Nanobody design against a Dysgonomonas cupin domain-containing protein

Target, a cupin domain-containing protein from Dysgonomonas (possibly one domain of it): MDKISSKPFFISNQEPVYTIDKGVTRQFIGYTNDLMTVKVMFEKGAIGYLHKHVHTQSAYIAAGKFEVMINGETKVLIAGDGFLAESNIEHGVVCLESGIIIDTFTPIRKDFYETIKE

Starting nanobody, numbered sequentially along the chain: QVQLVESGGGLVQPGRSLRLSCAASGYDISTSAMAWYRQAPGKQRELVASIFFLGETDYADSVKGRFTISRDNGKNTVYLQMNSLKPEDTAVYYCNVILGGYWGQGTQVTVSS

The predicted pose of the binder on its target:
């Protein structure tokens, strides 16, 4: 596998913003072959539909308020809270108040990496 | 396995009220966001109202102040109270589990003089 590595610093007002879905955008914070961290911005009412993936995902709520389902259990999370989705655990989110989720994946989300345009 | 059954639709005159019900089985509605959508002939399905895990609600601008979504977790049922009905509210109304993508079969609401 080719060695993948982002630059070492993320300056948010200088990095591209990618539209993922209605009311959902993403910026790439940093990555290597071993992990990827993204900043995901949600408008109120935006939905991260239920899905699963082989990557382990650790998520931190940086701003806003979200209804989060992990493996059939639902909780409301606010700034300072987080969640863990282990490999292939079904999860999804509904944005209740506009906010930001910081997602880290291990290994790298190659599918996300391949959307990067430079 | 998951079933959502809507009821309470019908033909009513403008200005009248209807209450729709959505009875769920195979899914516990108290654990996720629920919604009502509607689809008029020749139009795309549109979101009407949402109710979230802790009871917060949101509405389409066209129905704010006239429609109220609610739920009874003990009956595993979601309601849509529709007041001051207008001809433009004519549609098939669908209940939906937002995160799971489950849909009911719909109930027809017709508002006509």
């Amino acid at each position: 596998m080719d060695k993948i590595s982002s630059k070492p610093f993320f300056i948010s007002n200088q990095e591209p913003v990618y539209t993922i879905d209605k009311g959902v955008t993403r910026q790439f914070i940093g990555y290597t072959n071993d992990l990827m961290t993204v900043k995901v911005m949600f408008e109120k009412g935006a939905i991260g539909y239920l899905h699963k993936h082989v990557h382990t995902q650790s998520a931190y709520i940086a701003a806003g308020k979200f209804e989060v389902m992990i493996n059939g259990e639902t909780k409301v999370l606010i700034a300072g809270d987080g969640f863990l989705a282990e490999s292939n655990i079904e999860h999804g989110v509904v944005c209740l108040e506009s906010g930001i989720i910081i997602d880290t994946f291990t290994p790298i989300r190659k599918d996300f990496y391949e959307t990067i345009k430079e | 396995q998951v079933q959502l059954v809507e009821s309470g639709g019908g033909l009513v005159q403008p200005g009248r009220s209807l209450r729709l019900s959505c009875a769920a089985s195979g899914y516990d509605i108290s654990t996720s966001a629920m919604a009502w959508y509607r689809q008029a002939p020749g139009k795309q399905r549109e979101l009407v109202a949402s109710i979230f895990f802790l009871g917060e609600t949101d509405y389409a601008d066209s129905v704010k102040g006239r429609f109220t979504i609610s739920r009874d977790n003990g009956k595993n049922t979601v309601y849509l109270q529709m007041n001051s009905l207008k001809p433009e509210d004519t549609a098939v109304y669908y209940c939906n589990v937002i995160l799971g993508g489950y849909w009911g079969q719909g109930t027809q609401v017709t508002v006509s003089s």

All structures and binding outcomes here come from computed predictions, and none is measured.

Round 1. The swaps A33K and E56Q are made together in the starting nanobody, the initial reference. Ala33 in CDR1 hydrogen-bonds through its backbone to target Glu67, and Glu56 in CDR2 forms a salt bridge with target Lys65. The pair ranks worse, with no reliable binding orientation. Lysine may crowd a close backbone contact, and glutamine gives up the charge pairing, but their effects cannot be separated.

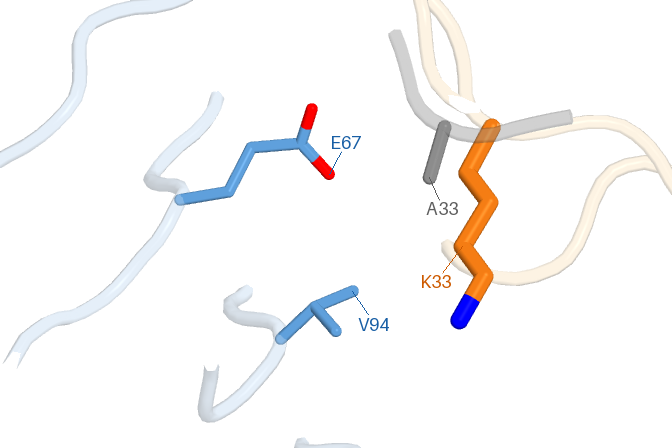
A33K beside target Glu67 and Val94, with the old side chain gray, the new one orange and target residues blue. Here and below, any dashes link polar atoms that lie close in one sampled model; only those that persist from model to model count as bonds in the text.

Round 2. F53W and L54G change neighbors in CDR2. Phe53 lies against target Glu67 and Thr74 and makes a backbone hydrogen bond to that glutamate, while Leu54 rests on target Val76. The predicted effect is negative, and the nanobody's placement becomes uncertain. The larger ring may fit poorly, or glycine may loosen the loop.

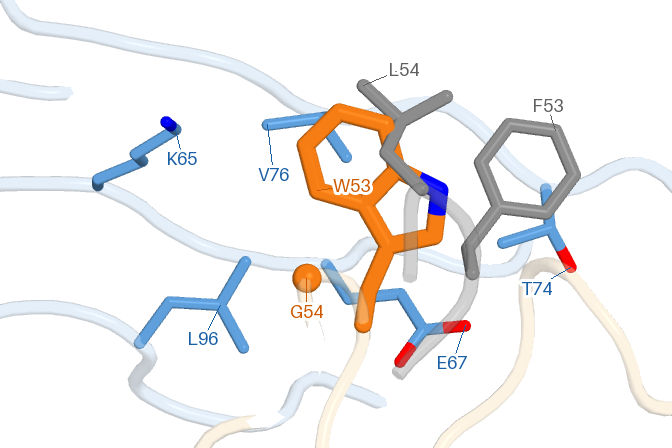
F53W and L54G near target Glu67, Thr74 and Val76.

Round 3. I29V shortens a CDR1 side chain that has no lasting contact with the target. The swap is predicted to improve binding and enters the reference. Val29 makes no consistent contact either, so the contacts do not explain the gain.

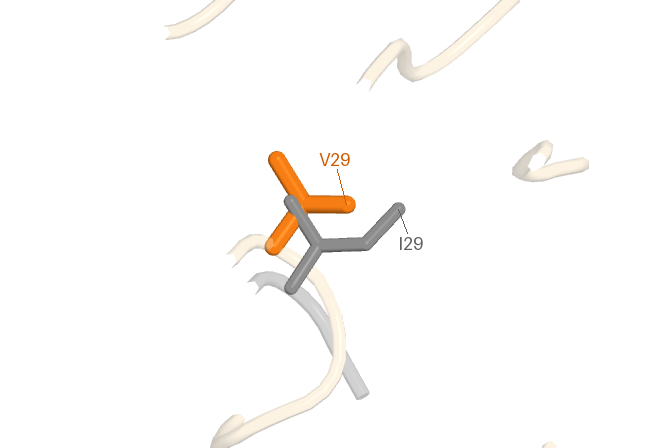
I29V, with no target residue close enough to draw.

Round 4. S32H replaces a small CDR1 residue that only grazes target Glu67, Met69 and Thr74. The variant is far inferior by the score and has no dependable docking position. Position 32 lies between two nanobody residues whose backbones bond to the target, so a ring here may push them out of reach.

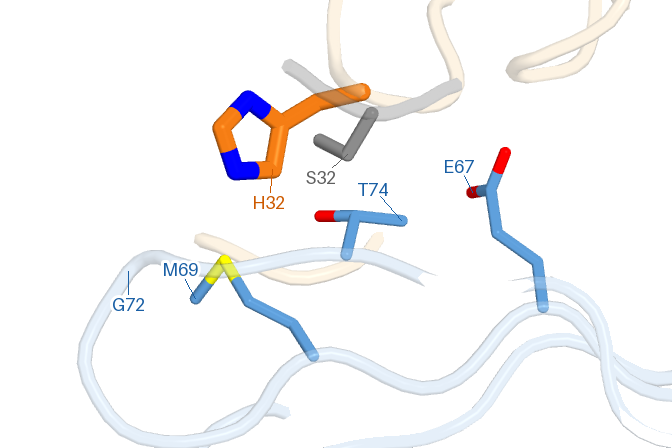
S32H near target Glu67, Met69 and Thr74.

Round 5. F53G removes the ring that covers target Glu67 and Thr74. This is predicted to impair binding severely, and no convincing complex emerges. Glycine could still offer the backbone hydrogen bond to target Glu67, so lost packing and added flexibility are the likelier causes.

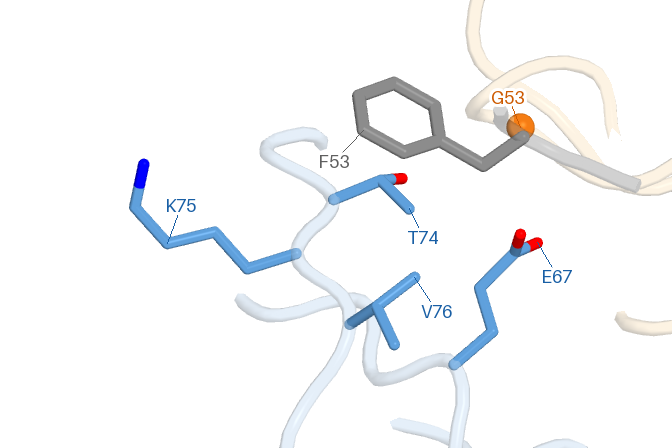
F53G near target Glu67, Thr74 and Val76.

Round 6. L54T alters the contact with target Val76, while G100P replaces a CDR3 glycine that brushes target Leu50. Together they rank far worse, leaving the binding mode unresolved. Proline may force an unsuitable bend in CDR3, though the polar, branched threonine could also contribute.

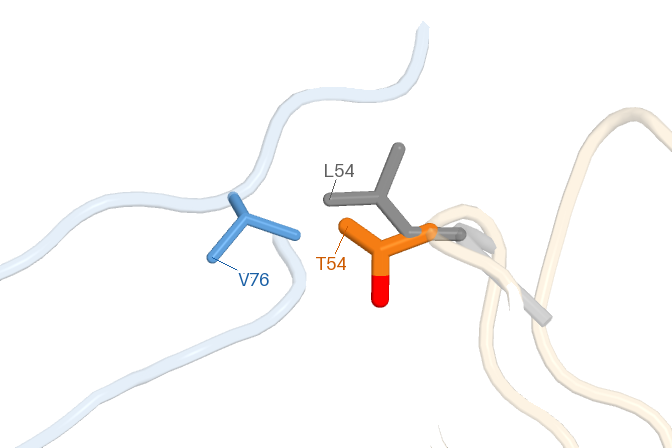
L54T beside target Val76.

Round 7. I98Y puts an aromatic ring in CDR3 where isoleucine meets target Ile47. The predicted effect is strongly negative, and the nanobody cannot be placed with confidence. Tyrosine is probably too broad and rigid for this nonpolar contact.

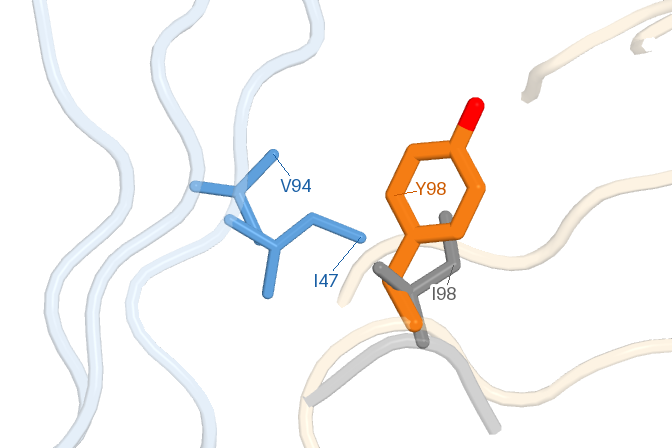
I98Y near target Ile47 and Val94.

Round 8. L99P changes a CDR3 leucine that nestles against target Leu50, Gly92, Val93 and Val94 and, in the current reference, shares a backbone-to-backbone hydrogen bond with Leu50. The variant ranks far worse and yields no trustworthy complex. Proline lacks both leucine's reach and a backbone NH, so it may disrupt packing and hydrogen bonding at once.

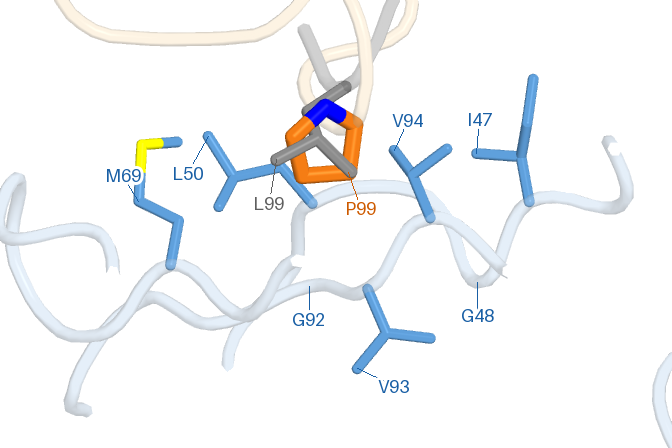
L99P among target Leu50, Gly92, Val93 and Val94.

Round 9. F52N substitutes a small polar amide for the CDR2 ring resting on target Leu96. The swap is predicted to impair binding. Asn52 only skims target Glu67 and Leu96, which suggests that it leaves a hydrophobic surface poorly covered.

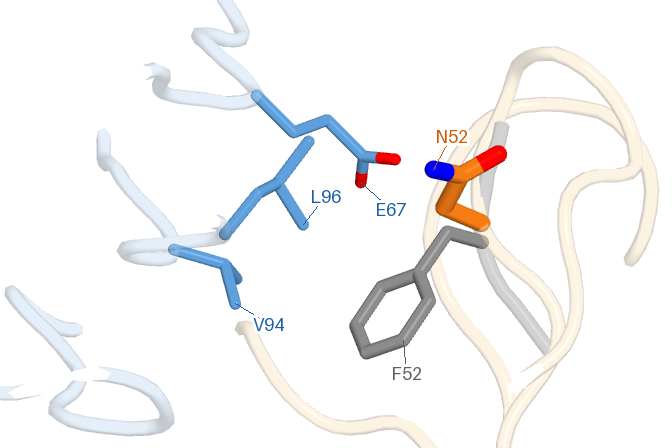
F52N near target Glu67, Val94 and Leu96.

Round 10. L99W enlarges the side chain seated among target Leu50, Gly92, Val93 and Val94. The design is far inferior by the score, with no settled orientation. The double ring likely exceeds the space that leucine fills.

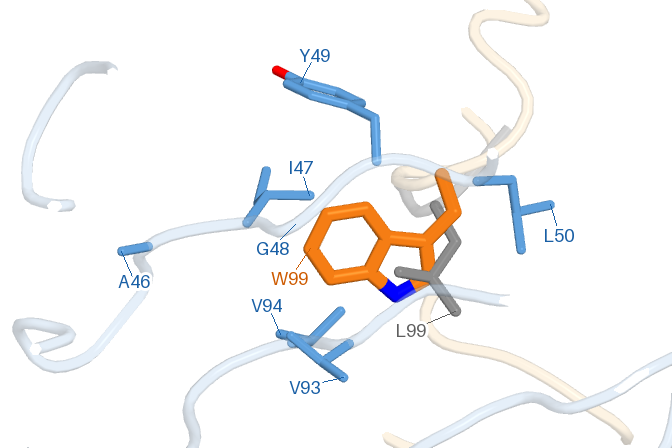
L99W laid onto the earlier design's pose, near target Ile47, Leu50, Val93 and Val94.

Round 11. L99F offers a single ring to the same patch around target Leu50 and Val94. The predicted effect is strongly negative, and the docking is again unreliable. With proline and tryptophan also disfavored, the site appears to select for leucine's shape, beyond hydrophobicity alone.

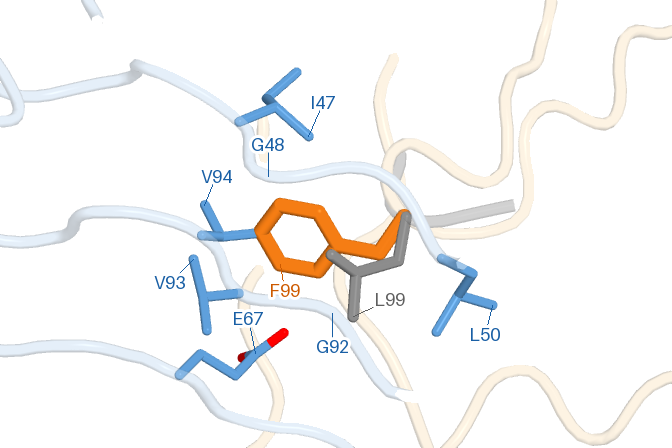
L99F laid onto the earlier design's pose, near target Leu50, Gly92, Val93 and Val94.

Round 12. F52L trades the ring on target Leu96 for a branched aliphatic side chain. It ranks far worse and gives no credible placement. Since both leucine and asparagine fall short, phenylalanine's broad, flat face probably matters, although it is unclear why leucine loses more.

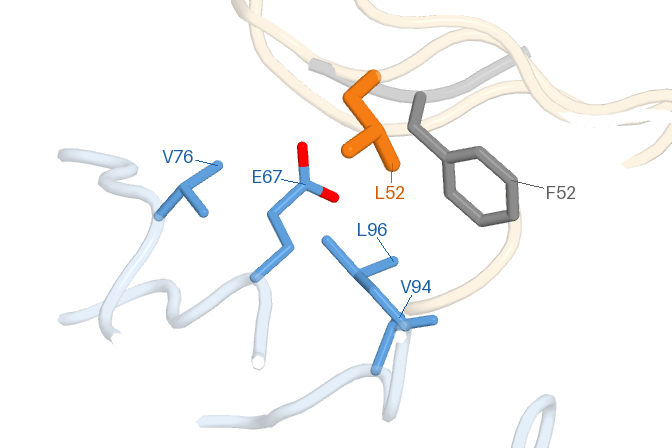
F52L near target Val94 and Leu96.

Round 13. I98M and G101P both alter CDR3, where Ile98 touches target Ile47 and Gly101 has no persistent contact. The pair is superior by the score, and both swaps join the reference. Met98 stays on target Ile47, Pro101 now lies against target Tyr49, and the nanobody's Leu99 also reaches target Met69. Flexible methionine may adapt where tyrosine could not, and proline may stiffen the loop while stacking on an aromatic ring. Neither swap is tested alone, so the credit cannot be assigned.

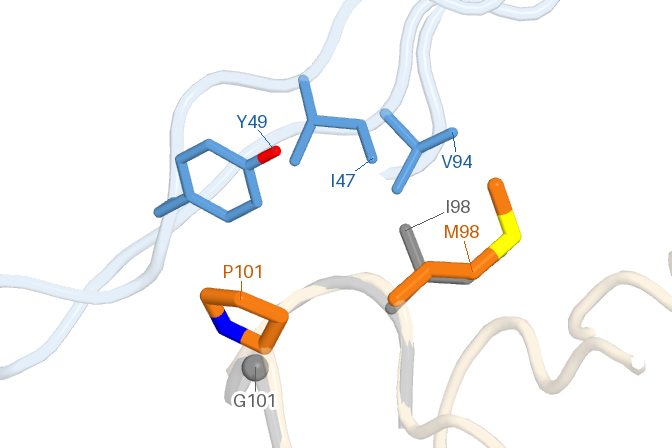
I98M and G101P near target Ile47, Tyr49 and Val94.

Round 14. F52N is tried in the updated reference, where Phe52 covers both Val94 and Leu96 of the target. The variant ranks worse. Asn52 keeps contact only with Leu96, while the nanobody's Met98 picks up target Val94. That new contact apparently cannot make up for the missing ring.

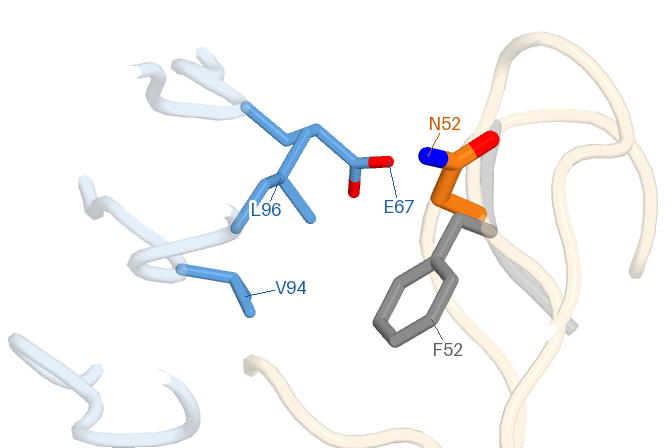
F52N near target Glu67, Val94 and Leu96.

Round 15. G100R adds a long, positively charged side chain where glycine lightly touches target Tyr49 and Leu50. It is predicted to improve binding and is carried into the reference. Arg100 leans on target Leu50 and forms a salt bridge with target Glu90. Arginine likely suits this spot because its hydrocarbon stem covers the leucine while its tip reaches the acid.

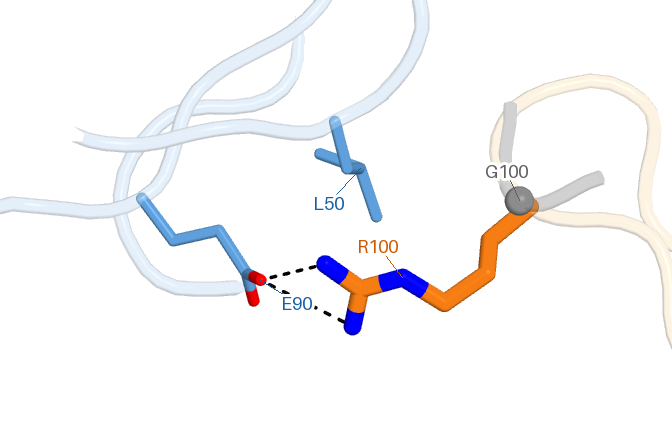
G100R beside target Leu50 and Glu90.

Round 16. F53H places a smaller, more polar ring over target Glu67 and Thr74, where phenylalanine sits. The predicted effect is negative. His53 retains both contacts and the backbone hydrogen bond to Glu67, so no lost contact explains the drop. It may simply bury less nonpolar surface.

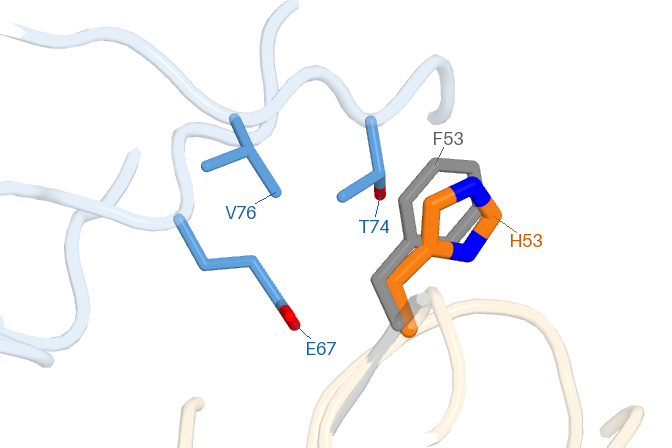
F53H near target Glu67, Thr74 and Val76.

Round 17. L54A trims the side chain resting on target Val76. The variant ranks about the same, and the reference keeps leucine. Ala54 hardly reaches the valine, so this contact seems to contribute little. That points tentatively to F53W and G100P in rounds 2 and 6, though glycine and threonine need not behave like alanine.

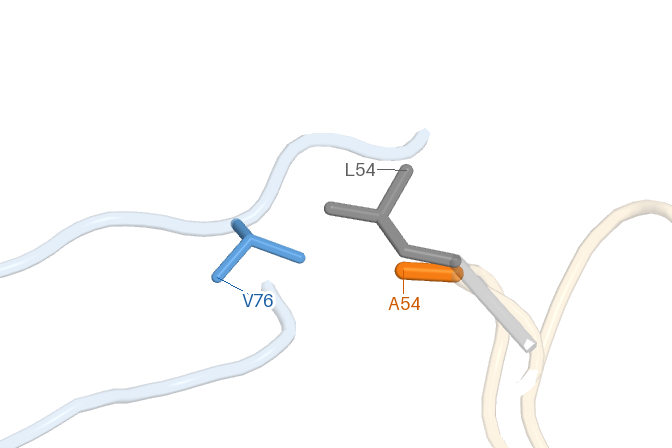
L54A beside target Val76.

Round 18. F53D puts an acid in place of the ring on target Glu67 and Thr74. The swap is predicted to impair binding greatly. Asp53 keeps the backbone hydrogen bond and still touches target Glu67, but it loses Thr74 and brings two negative charges close together. Repulsion probably compounds the loss of aromatic packing.

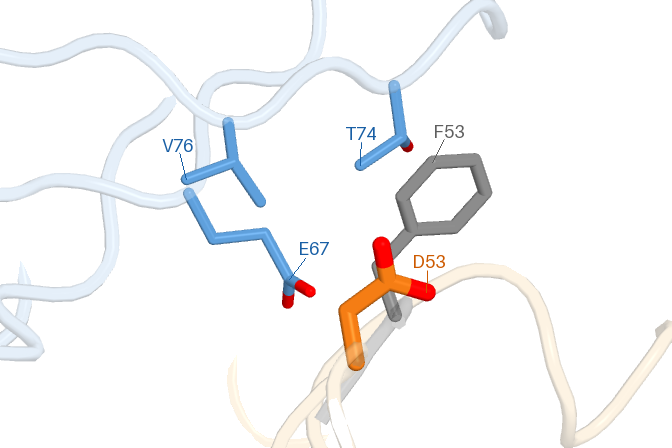
F53D near target Glu67, Thr74 and Val76.

The best design overall is the reference from round 15, which carries I29V, I98M, G100R and G101P. It ranks far better than the start, and its interface is predicted with confidence.

Final nanobody: QVQLVESGGGLVQPGRSLRLSCAASGYDVSTSAMAWYRQAPGKQRELVASIFFLGETDYADSVKGRFTISRDNGKNTVYLQMNSLKPEDTAVYYCNVMLRPYWGQGTQVTVSS

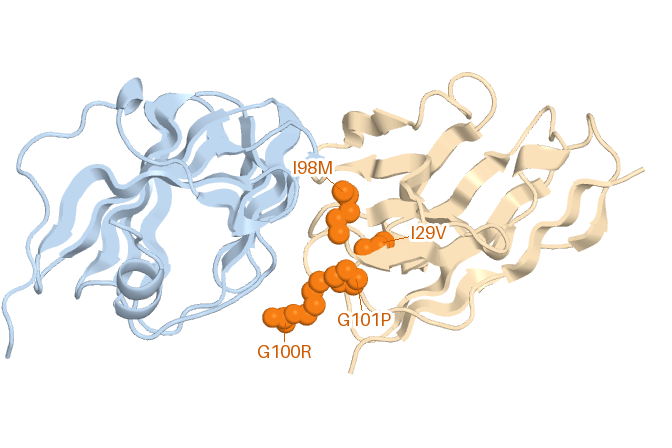
The whole final complex, with the target pale blue, the nanobody pale orange and side chains that differ from the start shown as orange spheres.

Against this target, the predictions favor a closely fitted hydrophobic center. In CDR3, Leu99 fills the patch formed by target Leu50, Met69, Gly92, Val93 and Val94 and bonds to the Leu50 backbone. Arg100 adds packing and a salt bridge to target Glu90. Met98 on target Ile47 and Pro101 on target Tyr49 are favored as a pair.

In CDR2, the predictions prefer phenylalanine at both 52, over target Val94 and Leu96, and 53, over target Glu67 and Thr74. Position 54 tolerates alanine. Glu56 pairs with target Lys65, though its contribution is not isolated. In CDR1, Thr31 and Ala33 make backbone hydrogen bonds to target Thr74 and Glu67, with a small residue preferred between them, and valine is favored at 29 for reasons the contacts do not reveal.

The predictions argue against histidine at nanobody position 32, tyrosine at 98, aromatic rings or proline at 99, and smaller replacements for either phenylalanine, particularly an acid at 53 next to the target's Glu67.